The target is a DUF3293 domain-containing protein from Pseudomonadota, and the binder is a nanobody.

Target sequence: MASAIDAETLRAYRETHYRVLGDMPMTLRIDQPSAALAALHRALGVGCSAFITAANPFSQRCDDAANARRQLALAQDINALGLHAIEAAGEHPDNGWPAEPSFLVPGLPLAEARALGQTYQQNAVVWSGADAVPRLVLLR

Starting nanobody: EVQLVESGGGVVQPGGSLRLSCVASRISISGNMMAWYRQTPGNQRDWLATISAGGSTLYADSVKGRFTVSRDNAKNTVYLQMNSLRPEDTALYYCRDYAYGYWGQGTLVTVSS

Here is the predicted structure of the unmutated complex.
């Protein structure tokens, strides 16, 4: 099954550092186990988490005000599911682009993570299950 | 196999109360985040209340002040106390486990005069 997302963009997603801010800071990498994420899951009593954003739909850069409005709406949707959105940012190490505002959402199951990503026109979400290994989940 | 079993649903008049129970088997809920949802025909399940492993609670605006979630880890049970019930509260009520991702089969609440 062919993806609608070009190879350069997919490579960029896999190279990105998915930084989680706040009281338990950590950096997540696609396909790399995270002991810090596993510890966070145990502390919160959850078996999964999603790293998602509403910013820059389909990787099309938007101005900061538009992205802020999208992130606020996403945070409100996350809270409406009874979950907490932890401040985060996607940061590519080499391409010089500004960090992309994001959230880590402990407890967000894969189906809901896919639905939120589709609502906000994202190409992919990053989702971790019981093994605390962040996985790139393509939406297109 | 792991099961979450809801009970306590039934028919009640507007303004009435019901207490729902969700008993887990083959998993311990101690240390797990748990939640209650409800669903009307043709609609998605709506989140109602969450209770953390430590007992902290969060409620959807539609039920805040009327519903109370609680847990009894020794009985492996989560409760939903529903007060001041309205006809729009008529739904199938589910509990959900966030550590393992299980859903119950639901208990029906009907609020009618």
């Amino acid at each position: 099954m062919a993806s609608a997302i070009d190879a350069e963009t997919l490579r960029a997603y896999r190279e990105t550092h998915y930084r989680v801010l706040g009281d338990m800071p950590m950096t997540l990498r696609i396909d790399q186990p995270s002991a810090a994420l596993a510890a966070l899951h145990r502390a919160l009593g959850v078996g999964c988490s999603a790293f998602i954003t509403a910013a820059n739909p389909f990787s099309q850069r938007c101005d900061d005000a538009a992205n802020a409005r999208r992130q606020l709406a996403l945070a409100q949707d996350i809270n409406a599911l009874g979950l907490h959105a932890i401040e985060a940012a996607g940061e590519h190490p080499d391409n010089g682009w500004p960090a992309e505002p994001s959230f880590l959402v402990p407890g967000l199951p894969l189906a809901e993570a896919r639905a939120l990503g589709q609502t906000y026109q994202q190409n992919a979400v990053v989702w971790s299950g019981a093994d605390a290994v962040p996985r790139l989940v393509l939406l297109r | 196999e792991v099961q979450l079993v809801e009970s306590g649903g039934g028919v009640v008049q507007p303004g009435g109360s019901l207490r729902l129970s969700c008993v887990a088997s083959r998993i311990s809920i101690s240390g797990n985040m748990m939640a209650w949802y409800r669903q009307t025909p043709g609609n998605q399940r709506d989140w109602l209340a969450t209770i953390s492993a430590g007992g902290s609670t969060l409620y959807a605006d539609s039920v805040k002040g009327r519903f109370t979630v609680s847990r009894d880890n020794a009985k492996n049970t989560v409760y939903l106390q529903m007060n001041s019930l309205r006809p729009e509260d008529t739904a199938l009520y589910y509990c959900r486990d966030y550590a393992y991702g299980y859903w119950g089969q639901g208990t029906l609440v009907t609020v009618s005069s």

Every structure and every outcome below was computed, and none of it was measured in an assay. Residue numbers simply count along each chain as shown.

## Step 1: M33D with R96M

The first step combined M to D at position 33, in CDR1, with R to M at position 96, in CDR3. The modelled interface deteriorated sharply, so the starting design remained the current lead. In that design, the backbone of binder residue M33 hydrogen-bonded to the backbone of target residue G45, while its side chain lay against target V46. Binder R96 only grazed P109 and E112 on the target. With both mutations in place, the model could no longer settle on a trustworthy pose. A likely factor is that D33 put a negative charge where a greasy side chain had met a valine, but the two changes were made together and can't be separated here.

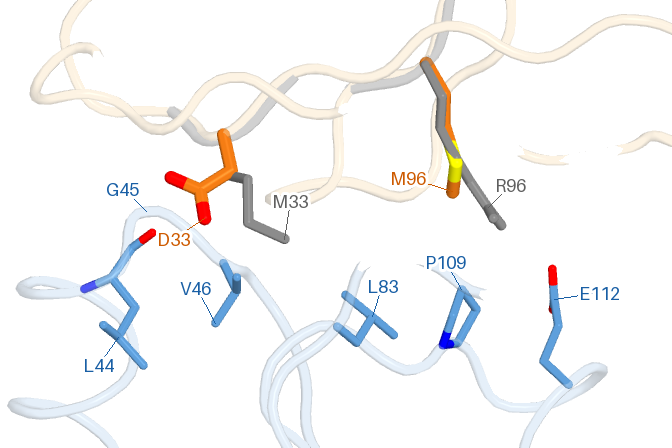
M to D at position 33 and R to M at position 96, laid onto the earlier design's pose, with old side chains in gray, new ones in orange and target residues L44, G45, V46, L83, P109 and E112 in blue. Dashes in these pictures mark polar contacts in a single prediction; the description keeps to bonds found in a majority of the models.

## Step 2: N32G

Next came N to G at position 32, next door in CDR1. This variant ranked far lower in silico, and the lead was unchanged. N32 had made only a glancing contact with target G45, yet after the mutation the predicted placement of the binder was no longer reliable. So slight a contact doesn't explain so large a drop. Glycine has no side chain, so the loss of asparagine's bulk and polarity may have mattered in this background.

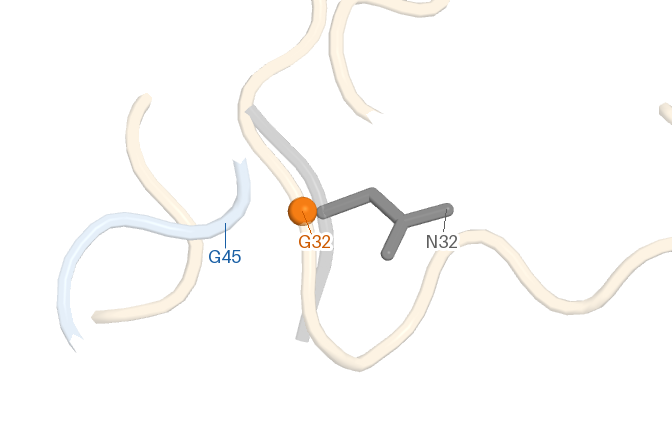
N to G at position 32, laid onto the earlier design's pose, with target residue G45.

## Step 3: L58N

Here the mutation was L to N at position 58, in CDR2. It is expected to reduce affinity by a wide margin, and the lead stayed put. In the lead, the L58 side chain rested on target G82. Asparagine is of similar size but polar, and no dependable pose came out of the modelling. The probable reason is that a greasy contact was swapped for a side chain that prefers water.

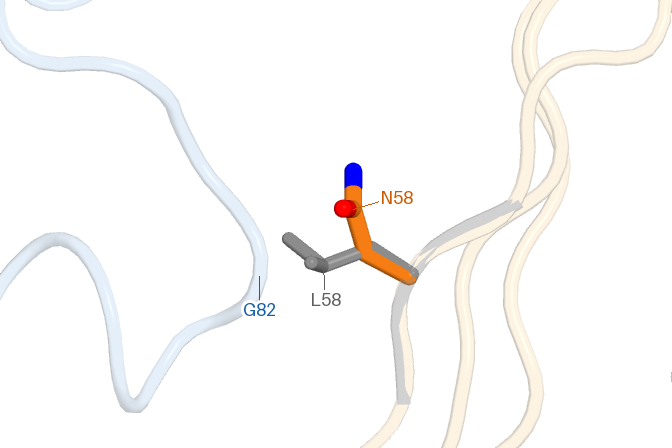
L to N at position 58, laid onto the earlier design's pose, with target residue G82.

## Step 4: L58F with Y98L

This step paired L to F at position 58 with Y to L at position 98, in CDR3. The pair substantially underperformed the lead in silico and was dropped. Binder Y98 had two roles: its backbone hydrogen-bonded to the backbone of target G47, and its side chain lay against L83 and G107. L58 still sat on G82. Neither set of contacts could be modelled with confidence afterwards. Losing the tyrosine's aromatic ring and hydroxyl may have hurt, but the change at 58 could equally be to blame.

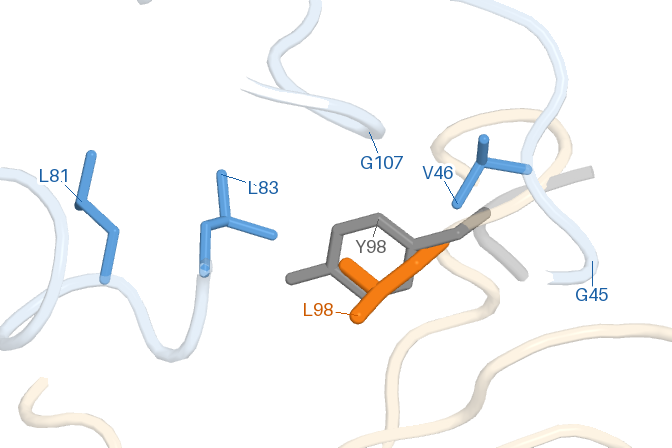
Y to L at position 98, with target residues G45, V46, L81, L83 and G107.

## Step 5: A53P

Then a single CDR2 mutation, A to P at position 53. It ranked higher than the lead, a plain predicted gain, and P53 was carried forward. A53 had made no steady contact with the target, whereas P53 lay against target L44. The likely reason is simple: proline offers more nonpolar surface than alanine, and here that surface met a leucine.

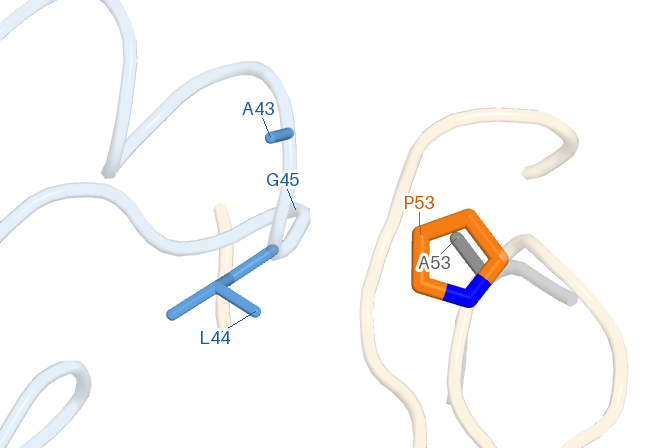
A to P at position 53, with target residues A43, L44 and G45.

## Step 6: L58Y

With P53 in place, position 58 was changed from L to Y. The modelled interface deteriorated, though not drastically, and L58 was kept. In the current lead, L58 leaned on target H84 rather than on G82. Y58 leaned on H84 too, so the listed contact doesn't account for the lower rank. Tyrosine is bulkier than leucine and carries a polar hydroxyl, and either feature may suit this spot less well.

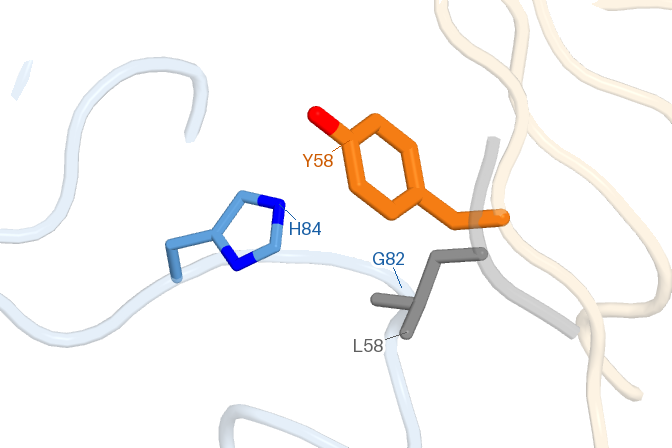
L to Y at position 58, with target residues G82 and H84.

## Step 7: L58E

The same position was then changed from L to E. This mutation is expected to reduce affinity strongly, so the lead held. The contact between L58 and target H84 was replaced by no pose worth trusting. One might have hoped that a negative charge would do well beside a histidine, but the prediction didn't bear that out. As with asparagine earlier, giving up a nonpolar side chain is the likeliest cost.

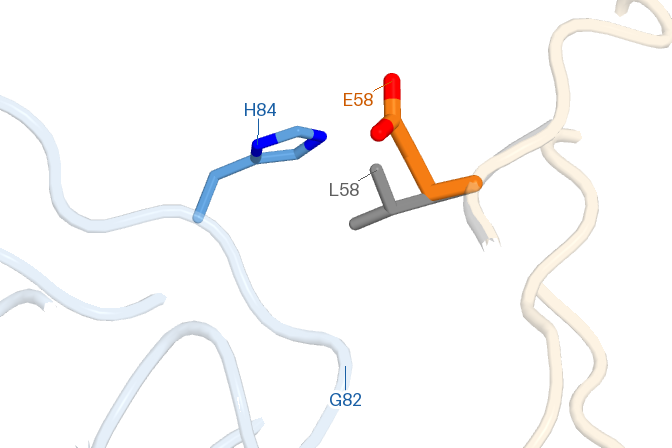
L to E at position 58, laid onto the earlier design's pose, with target residues G82 and H84.

## Step 8: G31I

Attention moved to CDR1, with G to I at position 31. It underperformed the lead in silico by a clear but moderate step and was not kept. G31 had skimmed target residues R42 and G45. I31 kept only the faint touch on G45, so a much larger side chain gained no new contact. The added greasy bulk probably went unused, and may have been a burden.

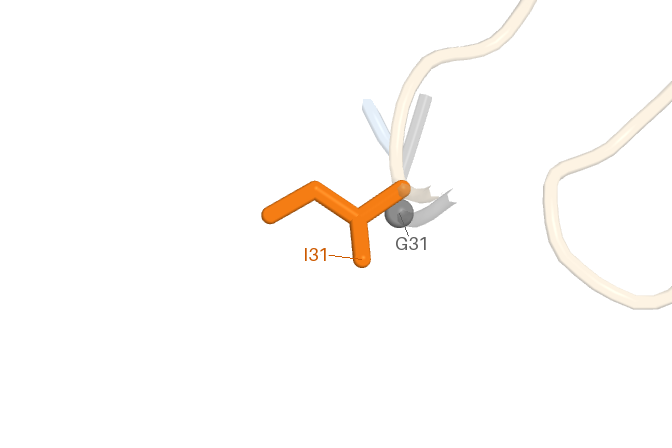
G to I at position 31, where no target residue is close enough to be drawn.

## Step 9: Y98F

This was the smallest possible aromatic swap in CDR3, Y to F at position 98. Even so, the variant ranked far lower, and Y98 stayed. The lead had Y98's backbone bonded to that of target G47 and its side chain against L83 and G107. Phenylalanine keeps the ring and loses only the hydroxyl, yet the model lost its confident placement. That suggests the hydroxyl's polarity matters, although the listed contacts don't show what it does.

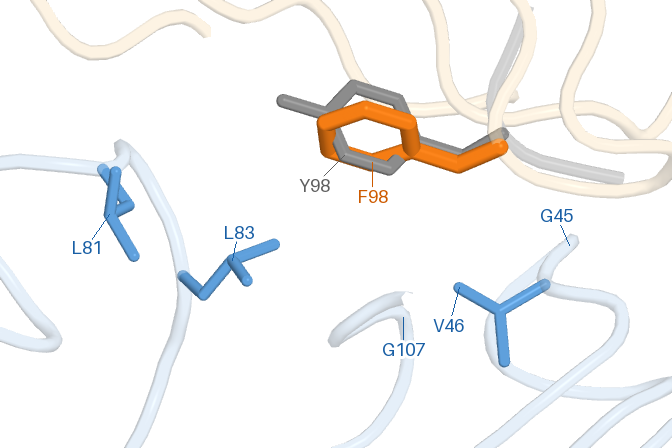
Y to F at position 98, with target residues G45, V46, L81, L83 and G107.

## Step 10: P53L

Position 53 was revisited with P to L. The modelled interface got worse, by a moderate amount, and proline was retained. Counting contacts would have suggested the opposite. L53 touched both L44 and G45 on the target, where P53 had touched only L44. Elsewhere, binder W47 picked up A80 and L58 picked up G82. The contacts don't explain this result, which is a useful reminder that more touching isn't always a better predicted interface.

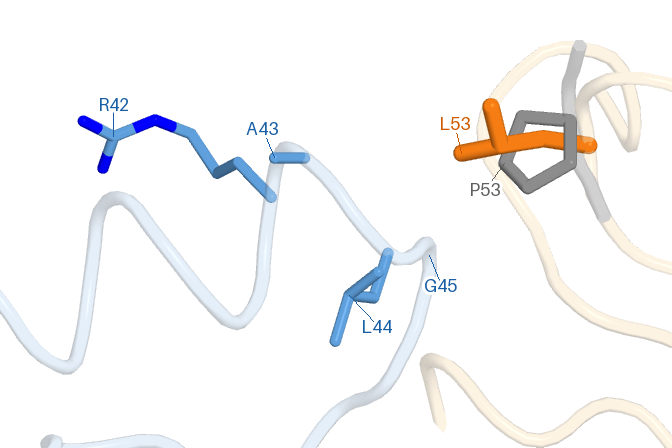
P to L at position 53, with target residues R42, A43, L44 and G45.

## Step 11: P53E with L58Y

Two CDR2 mutations went in together: P to E at position 53 and L to Y at position 58. The pair ranked far below the lead and was rejected. P53's contact with target L44 and L58's contact with H84 both gave way to an unreliable model. Y58 alone had cost less than this, so E53 probably added to the damage by setting a charge against a leucine. That remains an inference, since E53 was not tried by itself.

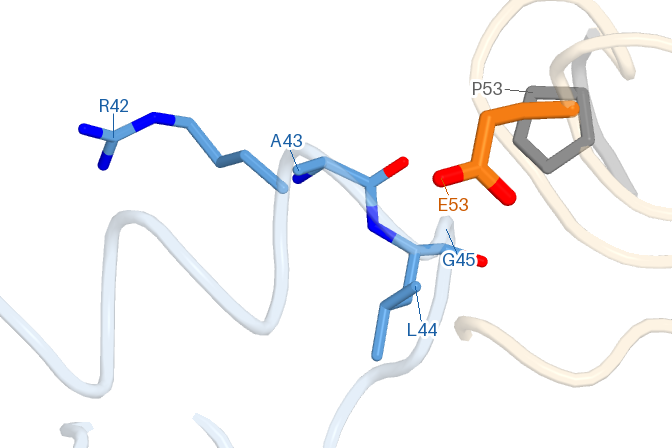
P to E at position 53, laid onto the earlier design's pose, with target residues R42, A43, L44 and G45.

## Step 12: Y98M with A99S

Two neighbors in CDR3 changed at once, Y to M at position 98 and A to S at position 99. The modelled interface deteriorated badly, and both original residues stayed. Besides the Y98 contacts already described, the backbone of binder A99 hydrogen-bonded to the backbone of target G45. None of this survived in a pose the model could support. Methionine is greasy but has neither ring nor hydroxyl, which may be why it could not stand in for tyrosine. The share due to S99 is unknown.

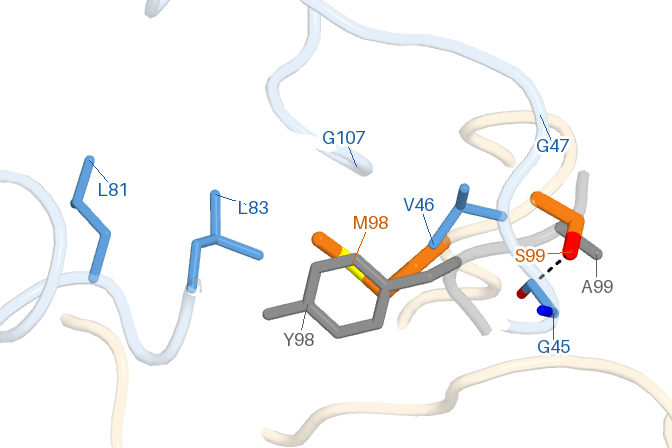
Y to M at position 98 and A to S at position 99, with target residues G45, V46, G47, L81, L83 and G107.

## Step 13: L58F

L to F at position 58 was now tried without a partner. It ranked lower than the lead, a moderate loss, and leucine remained. L58's contact with target H84 disappeared, and F58 found no steady replacement. The larger aromatic side chain probably fits this spot less well than leucine, in line with the result for tyrosine.

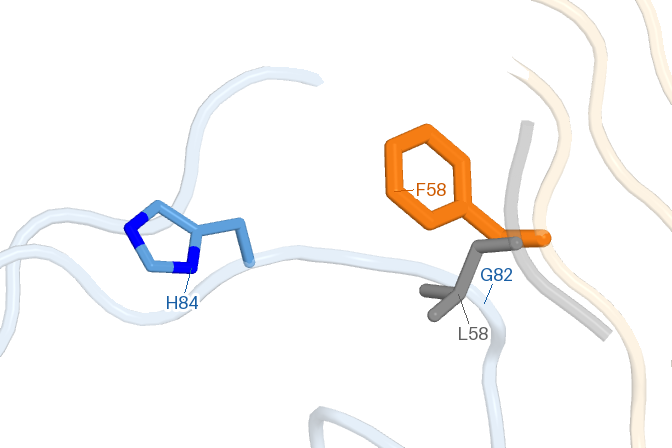
L to F at position 58, with target residues G82 and H84.

## Step 14: Y98Q

Position 98 came up again, this time Y to Q. The mutation is expected to reduce affinity severely, and the lead was unaltered. Glutamine is polar but has no aromatic ring to lay against target L83 and G107, and the model no longer gave a confident pose. Phenylalanine had kept the ring without the hydroxyl, and glutamine kept polarity without the ring. Neither was enough, so tyrosine's combination of the two is probably what counts.

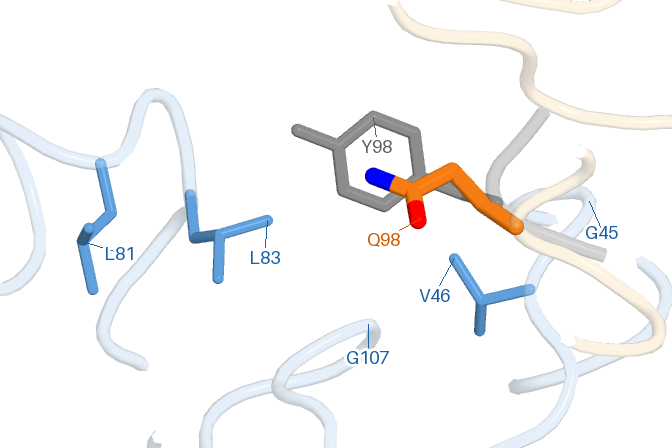
Y to Q at position 98, with target residues G45, V46, L81, L83 and G107.

## Step 15: N32F with M33F

This step put two phenylalanines side by side in CDR1, N to F at position 32 and M to F at position 33. The double mutant fell far behind the lead in silico and was discarded. In the lead, N32 grazed target G45, while M33 lay against G45 and V46 and its backbone bonded to that of G45. Afterwards, no placement could be trusted. Two bulky rings probably crowded a snug area, though which one did more harm can't be told.

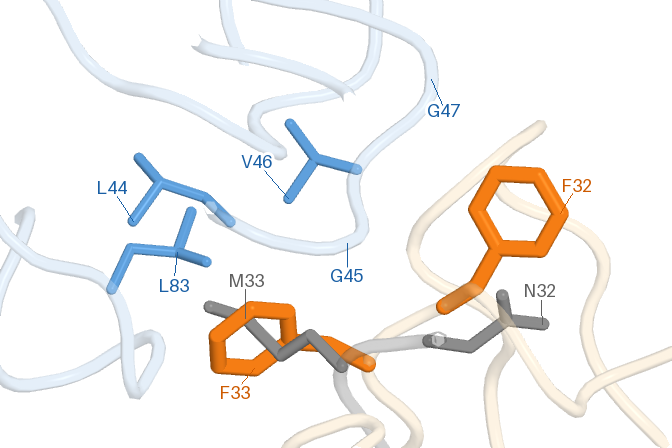
M to F at position 33 and N to F at position 32, with target residues L44, G45, V46, G47 and L83.

## Step 16: N32G

N to G at position 32 was tested again, now with P53 present. This time the modelled interface improved, and G32 joined the lead. The residue's own contact hardly changed, with G32 still just brushing target G45. The visible difference was at binder Y98, which now also lay against V46. A smaller residue at 32 may have let the neighboring contacts settle better, but the contacts don't say why the same mutation had failed before P53.

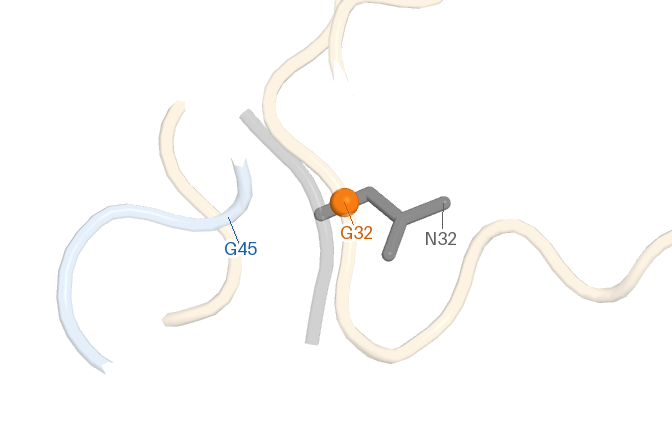
N to G at position 32, with target residue G45.

## Step 17: T50S with G101D

This step joined T to S at position 50, in CDR2, with G to D at position 101, in CDR3. The pair outperformed the lead in silico, and both mutations were carried forward. S50 made the same faint contact with target G82 that T50 had. D101 went from no steady contact to lying against target P109. That new contact makes D101 the likelier source of the gain, but the two were never separated.

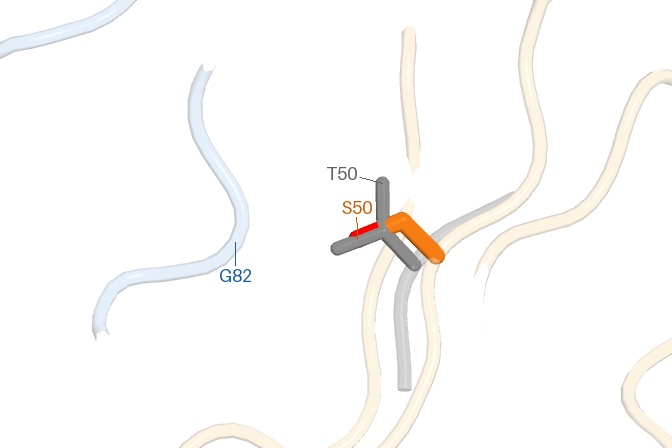
T to S at position 50, with target residue G82.

## Step 18: R96M

Finally, R to M at position 96 was tried alone. It ranked far lower, and R96 was kept. In the current lead, binder R96 formed a salt bridge with target E112. Methionine carries no charge and can't form one, and the model lost its confident pose. Losing that charge pairing is the probable cause.

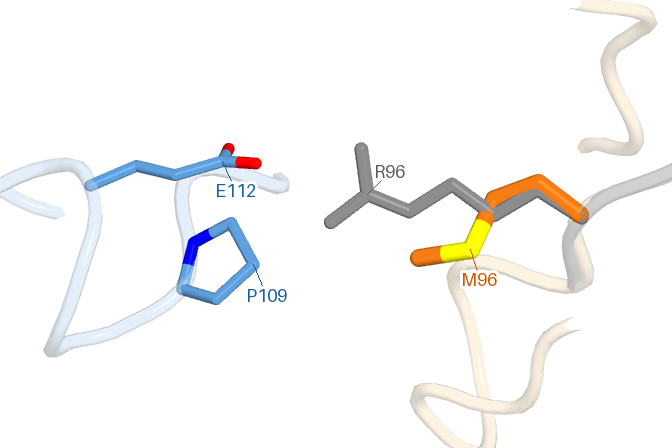
R to M at position 96, laid onto the earlier design's pose, with target residues P109 and E112.

## The final design

The best design overall was the lead from step 17, which carried N32G, T50S, A53P and G101D. It ranked far above the starting nanobody, with moderate confidence in its predicted interface.

Final nanobody: EVQLVESGGGVVQPGGSLRLSCVASRISISGGMMAWYRQTPGNQRDWLASISPGGSTLYADSVKGRFTVSRDNAKNTVYLQMNSLRPEDTALYYCRDYAYDYWGQGTLVTVSS

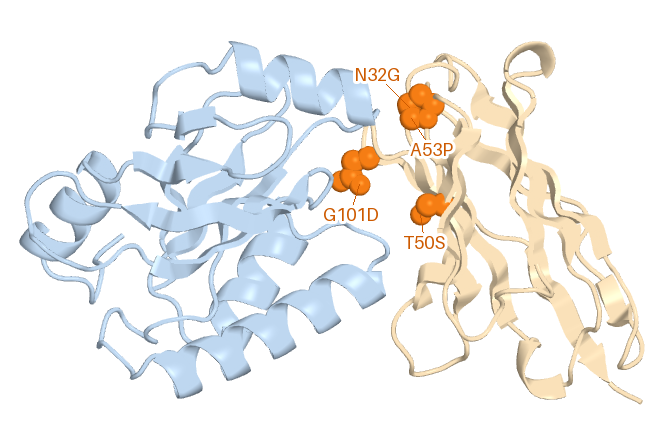
The whole final complex, with the target in pale blue, the binder in pale orange and the side chains that differ from the start as orange spheres.

## What this target wants from a binder

The predictions favor a CDR3 that keeps Y98. Its backbone pairs with target G47 while its side chain covers V46, L83 and G107. Phenylalanine and glutamine each failed alone, and leucine and methionine failed in pairs, so both ring and hydroxyl seem to be needed. R96 should keep its positive charge for E112. D101 against P109 looks helpful, though it was only tested alongside S50. A99 contributes a backbone bond to G45, and serine there was tried only together with a change at 98.

In CDR1, M33 supplies a backbone bond to G45 and a greasy side chain for V46. Aspartate and phenylalanine there both went with large losses, but always with a second mutation. Glycine at 32 is favored only once P53 is present, and a bulky isoleucine at 31 is best avoided.

In CDR2, a compact nonpolar residue at 53 suits L44, and proline was preferred over both alanine and leucine. Position 58 favors leucine: the aromatic residues cost something, and the polar or charged ones cost far more.